# Substitutions in an antibody Fv against chloramphenicol acetyltransferase

Target, chloramphenicol acetyltransferase from an unclassified Loktanella: MIIKYLRRLRARRRQYRNVSKSAKLEWPVSPGGAIIKDRASIGRYTYLIRGTRVARGTTIGRFCTIATGVDIGPPEHPMDWMSVHSFQYNTGHFRDVPGYDKPRRIKHKSRPSTAIGHDVWIGTKVVVRRGVKVGDGAILGAGSFVNKDVPPHAIVGGIPALVIRYRFDAATIARFQRVKWWTLTPQEMDGITFNDVDAALDQIERIKAPAD

Starting Fv: VH: EVQLQESGPSLVKPSQTLSLTCSVTGDSITSGYWSWIRKFPGNKLEYMGYIYRSGRTYYHPSLKSRISITRDTSKNQHYLQLSSVTTEDTATYYCANPLGEYWGEGTLVTVSA VL: DIVLTQSPATLSVTPGDSVSLSCRASQSLWYFLHWYQQKSHESPRLLIKYADQRASGIPSRFSGSGSGTDFTLSINSVETEDFGMYFCQQNNNGHFTFGGGTKLEIK

Modelled complex:
Amino acid sequence: MIIKYLRRLRARRRQYRNVSKSAKLEWPVSPGGAIIKDRASIGRYTYLIRGTRVARGTTIGRFCTIATGVDIGPPEHPMDWMSVHSFQYNTGHFRDVPGYDKPRRIKHKSRPSTAIGHDVWIGTKVVVRRGVKVGDGAILGAGSFVNKDVPPHAIVGGIPALVIRYRFDAATIARFQRVKWWTLTPQEMDGITFNDVDAALDQIERIKAPAD
Amino acid sequence: EVQLQESGPSLVKPSQTLSLTCSVTGDSITSGYWSWIRKFPGNKLEYMGYIYRSGRTYYHPSLKSRISITRDTSKNQHYLQLSSVTTEDTATYYCANPLGEYWGEGTLVTVSA
Amino acid sequence: DIVLTQSPATLSVTPGDSVSLSCRASQSLWYFLHWYQQKSHESPRLLIKYADQRASGIPSRFSGSGSGTDFTLSINSVETEDFGMYFCQQNNNGHFTFGGGTKLEIK
Repeated sequence: MIIKYLRRLRARRRQYRNVSKSAKLEWPVSPGGAIIKDRASIGRYTYLIRGTRVARGTTIGRFCTIATGVDIGPPEHPMDWMSVHSFQYNTGHFRDVPGYDKPRRIKHKSRPSTAIGHDVWIGTKVVVRRGVKVGDGAILGAGSFVNKDVPPHAIVGGIPALVIRYRFDAATIARFQRVKWWTLTPQEMDGITFNDVDAALDQIERIKAPAD
Repeated sequence: EVQLQESGPSLVKPSQTLSLTCSVTGDSITSGYWSWIRKFPGNKLEYMGYIYRSGRTYYHPSLKSRISITRDTSKNQHYLQLSSVTTEDTATYYCANPLGEYWGEGTLVTVSA
Repeated sequence: DIVLTQSPATLSVTPGDSVSLSCRASQSLWYFLHWYQQKSHESPRLLIKYADQRASGIPSRFSGSGSGTDFTLSINSVETEDFGMYFCQQNNNGHFTFGGGTKLEIK
């Protein structure tokens, strides 16, 4: 009994070891030991796996499935300055080296933070470029470099990632965007026929319909 | 190959109901979604609405009070009804399958006294 | 409602010219924009689906680009059979709308 309790406490601490204090996790979230940087925001029922990194300011929606080795929104360096090196705008890496802080630093503008929608599946070893927007229900194939926005319910893959196909036809995708099933909890979705898209969406709409 | 064919009257009087049939061969109307689109004089297109494979309908808001799209799955046909027509409803009416990969030939409907 | 604004309204060209037609959306469509051609006395014909995917049977001189709010249809080396009306159409957020069209005509 006490041994099982202590094991659960240690497992819980390991899950949150790399979560920034300023990150906002909408309970319940399973961080899984992933690195979650400052001011990142993660929606409920999303889970991540160890080896994954979520950059500062990143937003991730609800019900996402994020595999190991994923890098979401890594920082970028200037490509059109004299150098690509951070000495031009930062002192952090060589703070202890004499004279490194002597040149006046120039402020570097970053791309906006990356935004991941709801119900997104991110495969193993995916890199999502900083500033990319990923639509609800998208699938990012394992090993992909995602450097462009991904539409809702698109399946993308490759280096760089391209749309392989859409999960559903245009009318069905539009219906998902209206219905927004991810606003419900699993308890509220009891009895839904999850493996029949048309039936499931009909059932969700009935649950969400105003009472007469 | 999917084929669509519109049929119905070419002349309708103001205040009457315009009724058209779309006959589909080569695919079932119980899959995908099936649309009505019209082209006005002056080469403007309007997406009127569609019937989804489940039978659920979706209409352009400007037509919501006057439009009805229905179907008969046993005949593989879907139907457009537009009530209280005016001369501004004079157009060529098309039916189309998902994304308009296939269109009917279109039928000109004139609303005139 | 999502408004689609096509420009120019009319484009006069000589066969062999390359042209670009613009479609702007009042709000983001992601890639949910499609292009259609309509010649006189014919039904519309799907050219490009999902912003940049050529429909079956469409010649390679037609291509689409863009995302979000700004979309372009390009015709490389216009042929005499290409003259007619071009429409963009969106299917984001439930009800679908067309742009006002661009007429491609011989100079």

The site comprised a loop patch around Pro151 and Pro152, strand residues Val163 and Tyr166, and a helical surface bearing Ala170, Ala171, Arg175, Arg178, Asp198 and Asp202. All structures and binding effects here were computed by a model, and none was measured experimentally.

Antibody residues carry H: (heavy) or L: (light), target residues have no prefix, and numbering is sequential along each chain. Each variant was built on the incumbent, the best design up to that point.

## L:Y31S/L:F32S

Serines replaced L:Tyr31, which lay against Pro151 and Val163, and L:Phe32, which touched Pro151, Pro152, Tyr166 and Ile173. Relative to the starting design, the pair greatly weakened the predicted association. No reliable pose emerged, but serine was probably too small to cover this nonpolar surface.

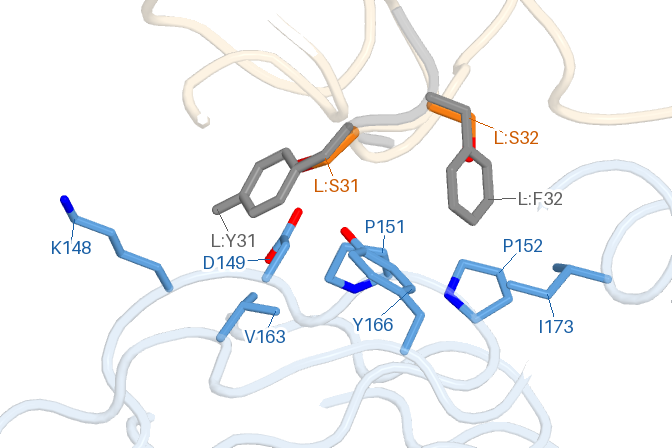
L:Y31S/L:F32S is shown near Pro151, Pro152 and Tyr166, with old side chains gray, new ones orange and target residues blue. The close-ups each come from a single predicted structure, whose polar contacts are dashed; the description keeps to bonds found in a majority of the models.

## L:Y31V/L:N91D

Valine replaced L:Tyr31 beside Pro151 and Val163, while L:Asn91, resting on Ala170, became aspartate. Swapped into the incumbent, these changes severely impaired modelled binding. The Fv could not be placed confidently; the lost ring or a charge beside alanine might have been responsible.

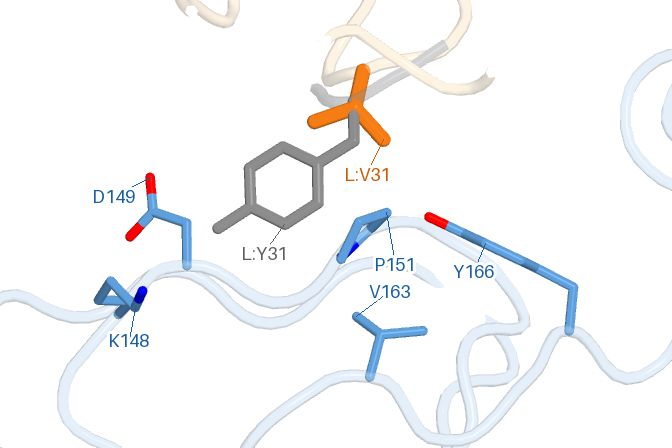
L:Y31V is shown with Pro151 and Val163.

## L:H95D

L:His95, which had no steady target contact, became aspartate. Predicted affinity was far lower than the incumbent's. The aspartate made no steady contact either. Elsewhere, L:Asn91 left Ala170 and H:Arg56 settled against Glu205, shifts that did not readily explain so large a loss.

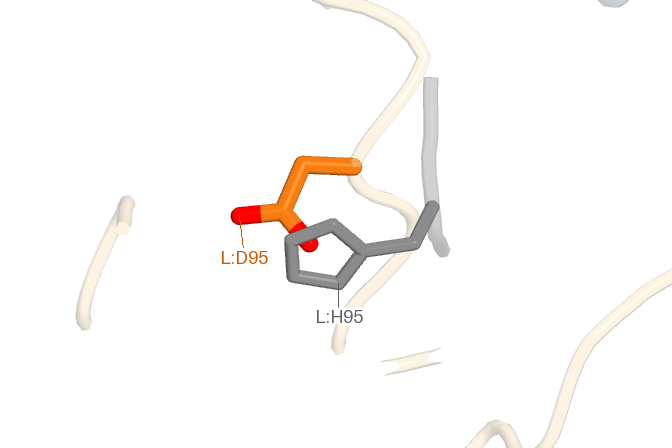
L:H95D is shown with no target residue close enough to draw.

## H:Y50F

This substitution removed the hydroxyl from H:Tyr50, which touched Ala171. The computed verdict was a large loss. No dependable pose remained. The hydroxyl apparently mattered, although it had made no hydrogen bond to the target that would explain why.

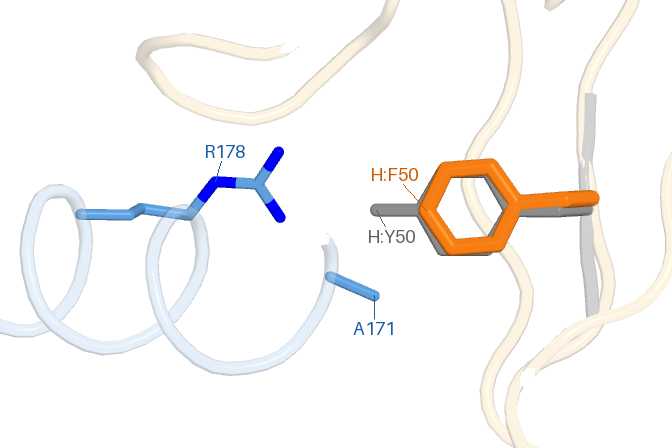
H:Y50F is shown with Ala171 and Arg178.

## H:Y33F/H:Y58P

Phenylalanine replaced H:Tyr33, which contacted Asp169 and Ala171, and proline replaced H:Tyr58, which lay against Arg178 and hydrogen-bonded to it. The predicted association was much weaker than the incumbent's. The binding geometry was uncertain; lost polar groups or backbone strain from proline could have contributed.

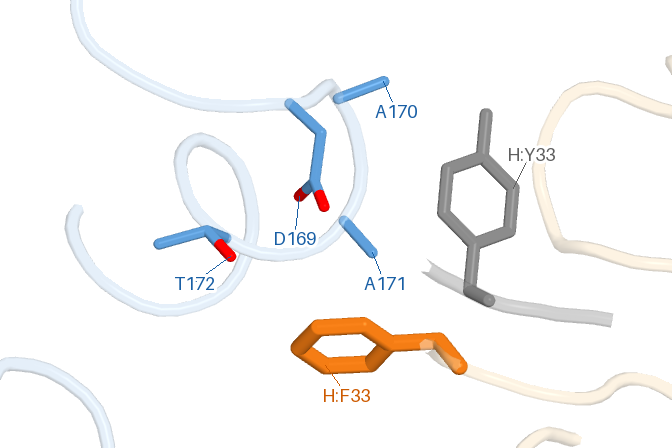
H:Y33F is shown with Asp169 and Ala171.

## L:W30A/L:Y50F

L:Trp30, spanning Lys133 to Gly135 and Asp149 to Pro152, became alanine, and L:Tyr50, on Tyr166, became phenylalanine. Together they sharply impaired predicted binding. The model found no convincing pose. Losing the broad indole was a plausible cause, though it was not tested alone.

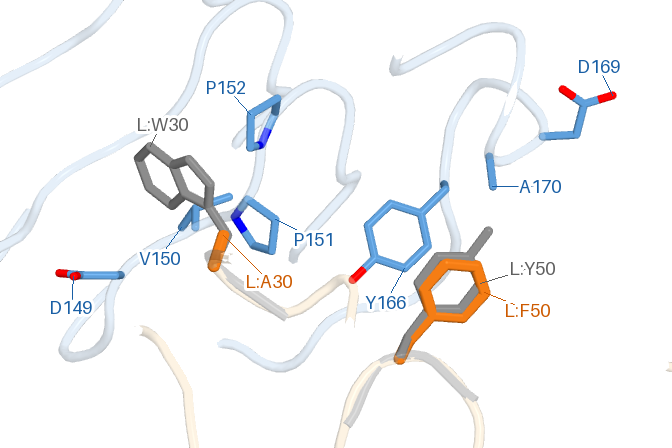
L:W30A/L:Y50F is overlaid on the earlier design's pose, near Pro151, Pro152 and Tyr166.

## L:Y31K

Lysine replaced L:Tyr31 over Pro151 and Val163. Predicted affinity was higher, and this variant became the incumbent. L:Lys31 retained only the Pro151 contact. Its methylene chain may have supplied enough packing while its charge suited nearby Asp149, although no salt bridge appeared.

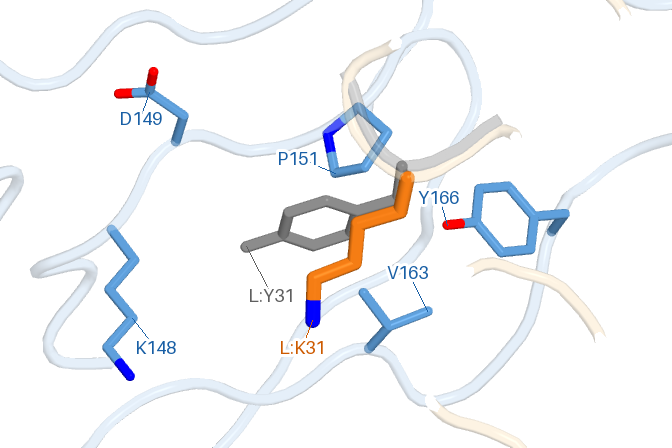
L:Y31K is shown with Asp149, Pro151 and Val163.

## L:Y50G/L:N93D

Glycine replaced L:Tyr50 against Tyr166, and aspartate replaced L:Asn93, which grazed Ala174, Gln177 and Arg178. The model's verdict was a heavy loss. New contacts could not be assigned with confidence. Lost aromatic packing, a looser loop or the added charge might each have hurt.

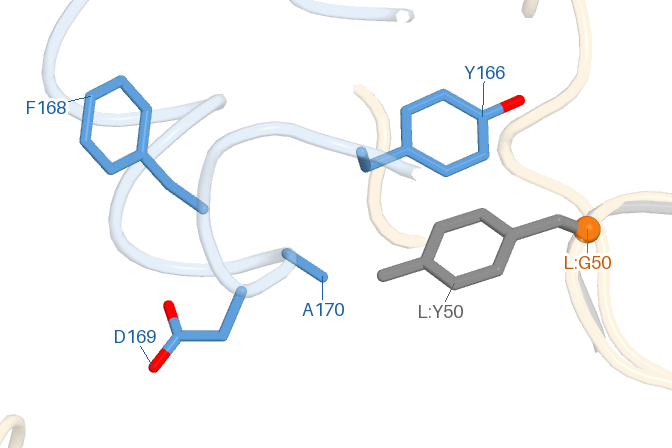
L:Y50G is overlaid on the earlier design's pose, near Tyr166 and Ala170.

## H:G32K/L:W30L

H:Gly32, just brushing Asp169, became lysine, while L:Trp30 on the loop patch became leucine. Relative to the incumbent, the modelled association weakened greatly. The lysine found no steady partner, and leucine held Pro151 and Pro152 but lost Lys133, Gly135, Asp149 and Val150. Heavy-chain contacts also shifted. Leucine probably covered too little surface, though the lysine could have contributed.

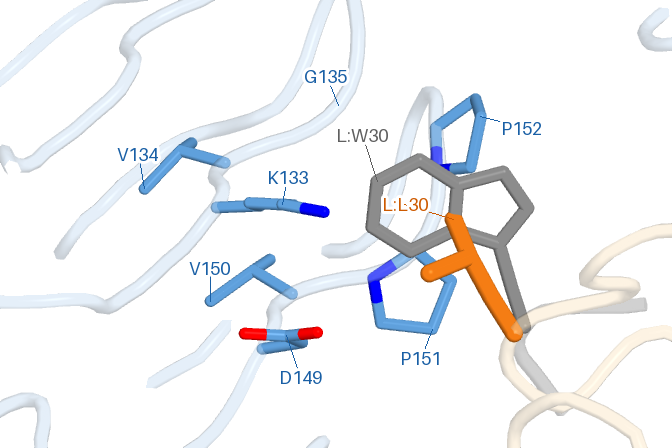
L:W30L is shown with Lys133 to Gly135 and Asp149 to Pro152.

## L:N91S/L:H95D

Serine replaced L:Asn91 on Ala170, and aspartate replaced L:His95, which still lacked a steady contact. Introduced into the incumbent, the pair boosted predicted binding and was kept.

L:Ser91 only skimmed Ala170 and Ala174, and L:Asp95 had no steady target partner. However, H:Leu99 now reached Ala170, the L:Asn92 backbone hydrogen-bonded to Gln177, and H:Tyr52 bonded to the Ala171 backbone. Heavy-chain hydrogen bonds to Thr172 and Asp198 were lost. The smaller serine may have let the interface resettle. Since L:H95D alone had fared badly, its effect possibly depended on L:Ser91, L:Lys31 or both.

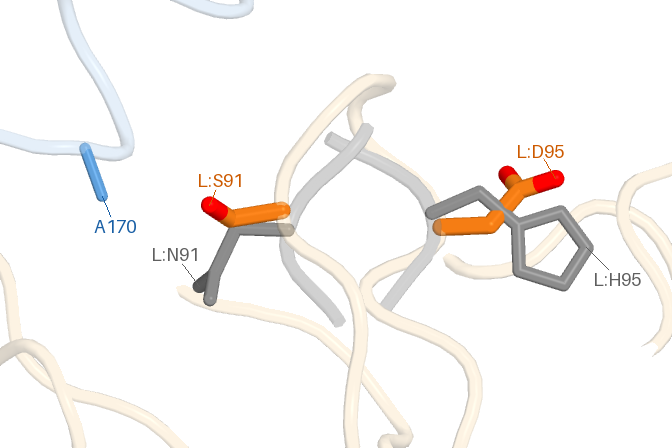
L:N91S/L:H95D is shown with Ala170.

## L:F32H

Histidine replaced L:Phe32 amid Pro151, Pro152, Tyr166 and Ile173. Computed affinity fell far below the incumbent's. L:His32 kept Tyr166 and Ile173 but lost the prolines, suggesting that a smaller, more polar ring could not bridge this hydrophobic cluster.

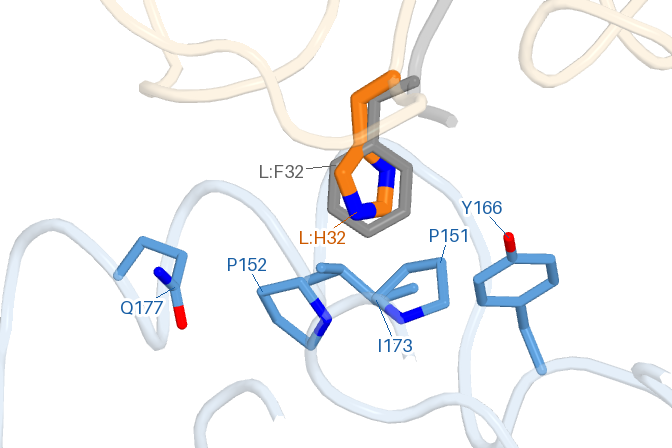
L:F32H is shown with Pro151, Pro152, Tyr166 and Ile173.

## H:Y52N/L:Y50R

H:Tyr52, which touched Ala171 and Arg175 and bonded to the Ala171 backbone, became asparagine; L:Tyr50, on Tyr166, became arginine. The predicted verdict was a loss. H:Asn52 and H:Ser54 hydrogen-bonded to Asp202, and L:Arg50 still met Tyr166. The new bonds perhaps failed to repay the packing lost at Ala171, which H:Tyr50 also left.

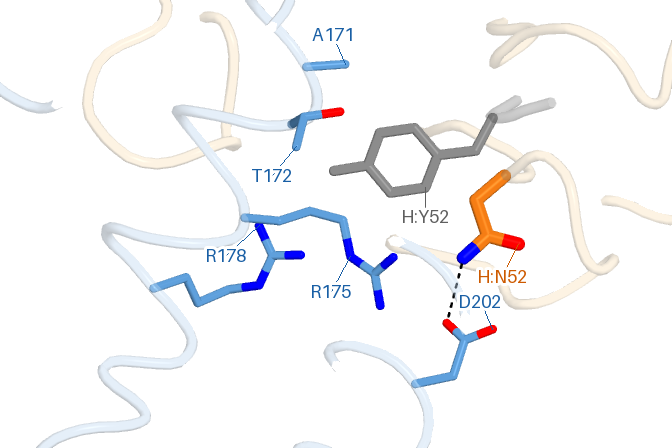
H:Y52N is shown with Ala171, Arg175 and Asp202.

## H:R56S/H:L99N

Serine replaced H:Arg56, which formed salt bridges with Asp202 and Glu205 but pressed against the like-charged Arg175. Asparagine replaced H:Leu99 on Ala170. The pair strengthened the predicted association relative to the incumbent and was carried forward.

H:Ser56 and H:Ser54 hydrogen-bonded to Asp202, H:Asn99 lightly touched Asp169 and Ala170, and H:Tyr52 lost its bond to the Ala171 backbone. Relief of repulsion may have outweighed the lost salt bridges, although neither substitution was isolated.

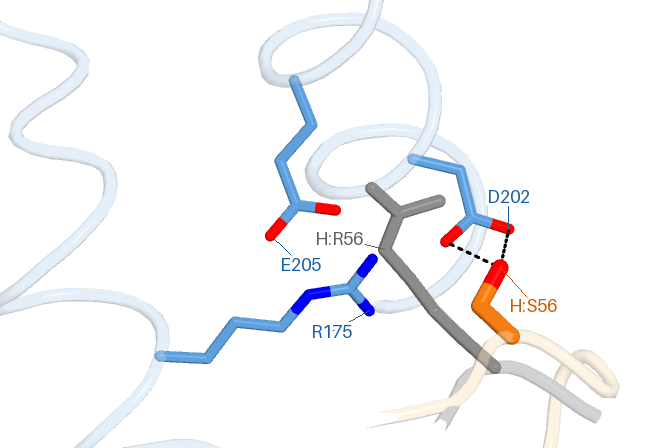
H:R56S is shown with Arg175, Asp202 and Glu205.

## H:Y33I/L:F96K

H:Tyr33, on Asp169 and Ala171, became isoleucine, and L:Phe96, on Ala170 and Ala171, became lysine. Placed in the incumbent, these changes badly impaired modelled binding. Both new side chains made only glancing contact, and H:Tyr52 left Ala171, though L:Tyr50 gained contact with Ala170. Stripping aromatic cover from the alanines was the likely cost.

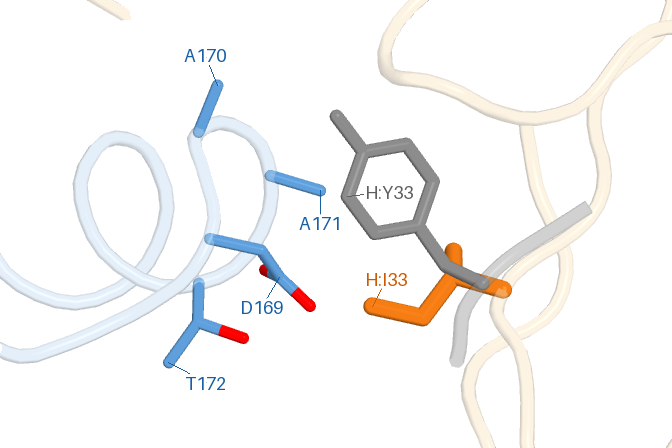
H:Y33I is shown with Asp169, Ala171 and Thr172.

## The resulting design: H:R56S/H:L99N/L:Y31K/L:N91S/L:H95D

The best design, predicted to bind far better than the start, was: VH: EVQLQESGPSLVKPSQTLSLTCSVTGDSITSGYWSWIRKFPGNKLEYMGYIYRSGSTYYHPSLKSRISITRDTSKNQHYLQLSSVTTEDTATYYCANPNGEYWGEGTLVTVSA VL: DIVLTQSPATLSVTPGDSVSLSCRASQSLWKFLHWYQQKSHESPRLLIKYADQRASGIPSRFSGSGSGTDFTLSINSVETEDFGMYFCQQSNNGDFTFGGGTKLEIK

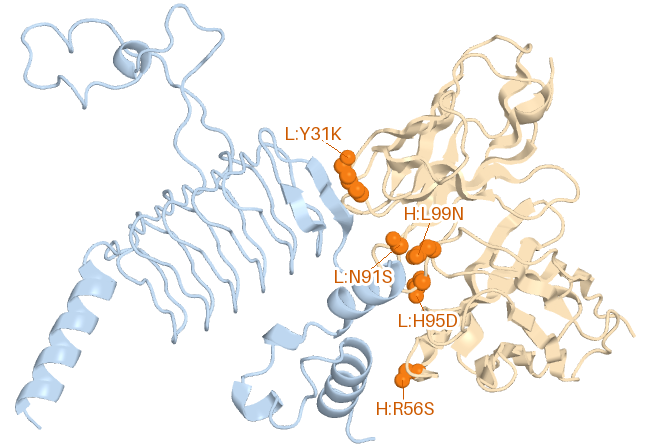
The final complex is shown with the target pale blue, the binder pale orange and the substituted side chains as orange spheres.

## What the predictions favored

On the loop and strand surface, the predictions favored large aromatics: L:Trp30 across the loops, L:Phe32 between the prolines, Tyr166 and Ile173, and L:Tyr50 on Tyr166. Beside Pro151, L:Lys31 was preferred to tyrosine.

On the helical surface, the best design kept H:Tyr33, H:Tyr50, H:Tyr52 and L:Phe96 around Ala171, with H:Tyr58 on Arg178. Polar contacts completed the interface: H:Arg53 paired with Asp198, L:Asn92 bonded to Gln177, and the small, neutral H:Ser54 and H:Ser56 engaged Asp202 without placing positive charge beside Arg175. Support for H:R56S/H:L99N and L:N91S/L:H95D applied only to the pairs.

The predictions argued against histidine in place of L:Phe32, removal of the H:Tyr50 hydroxyl, and L:H95D on its own. With less certainty about individual positions, they also disfavored giving up the other rings that covered the target's prolines and alanines.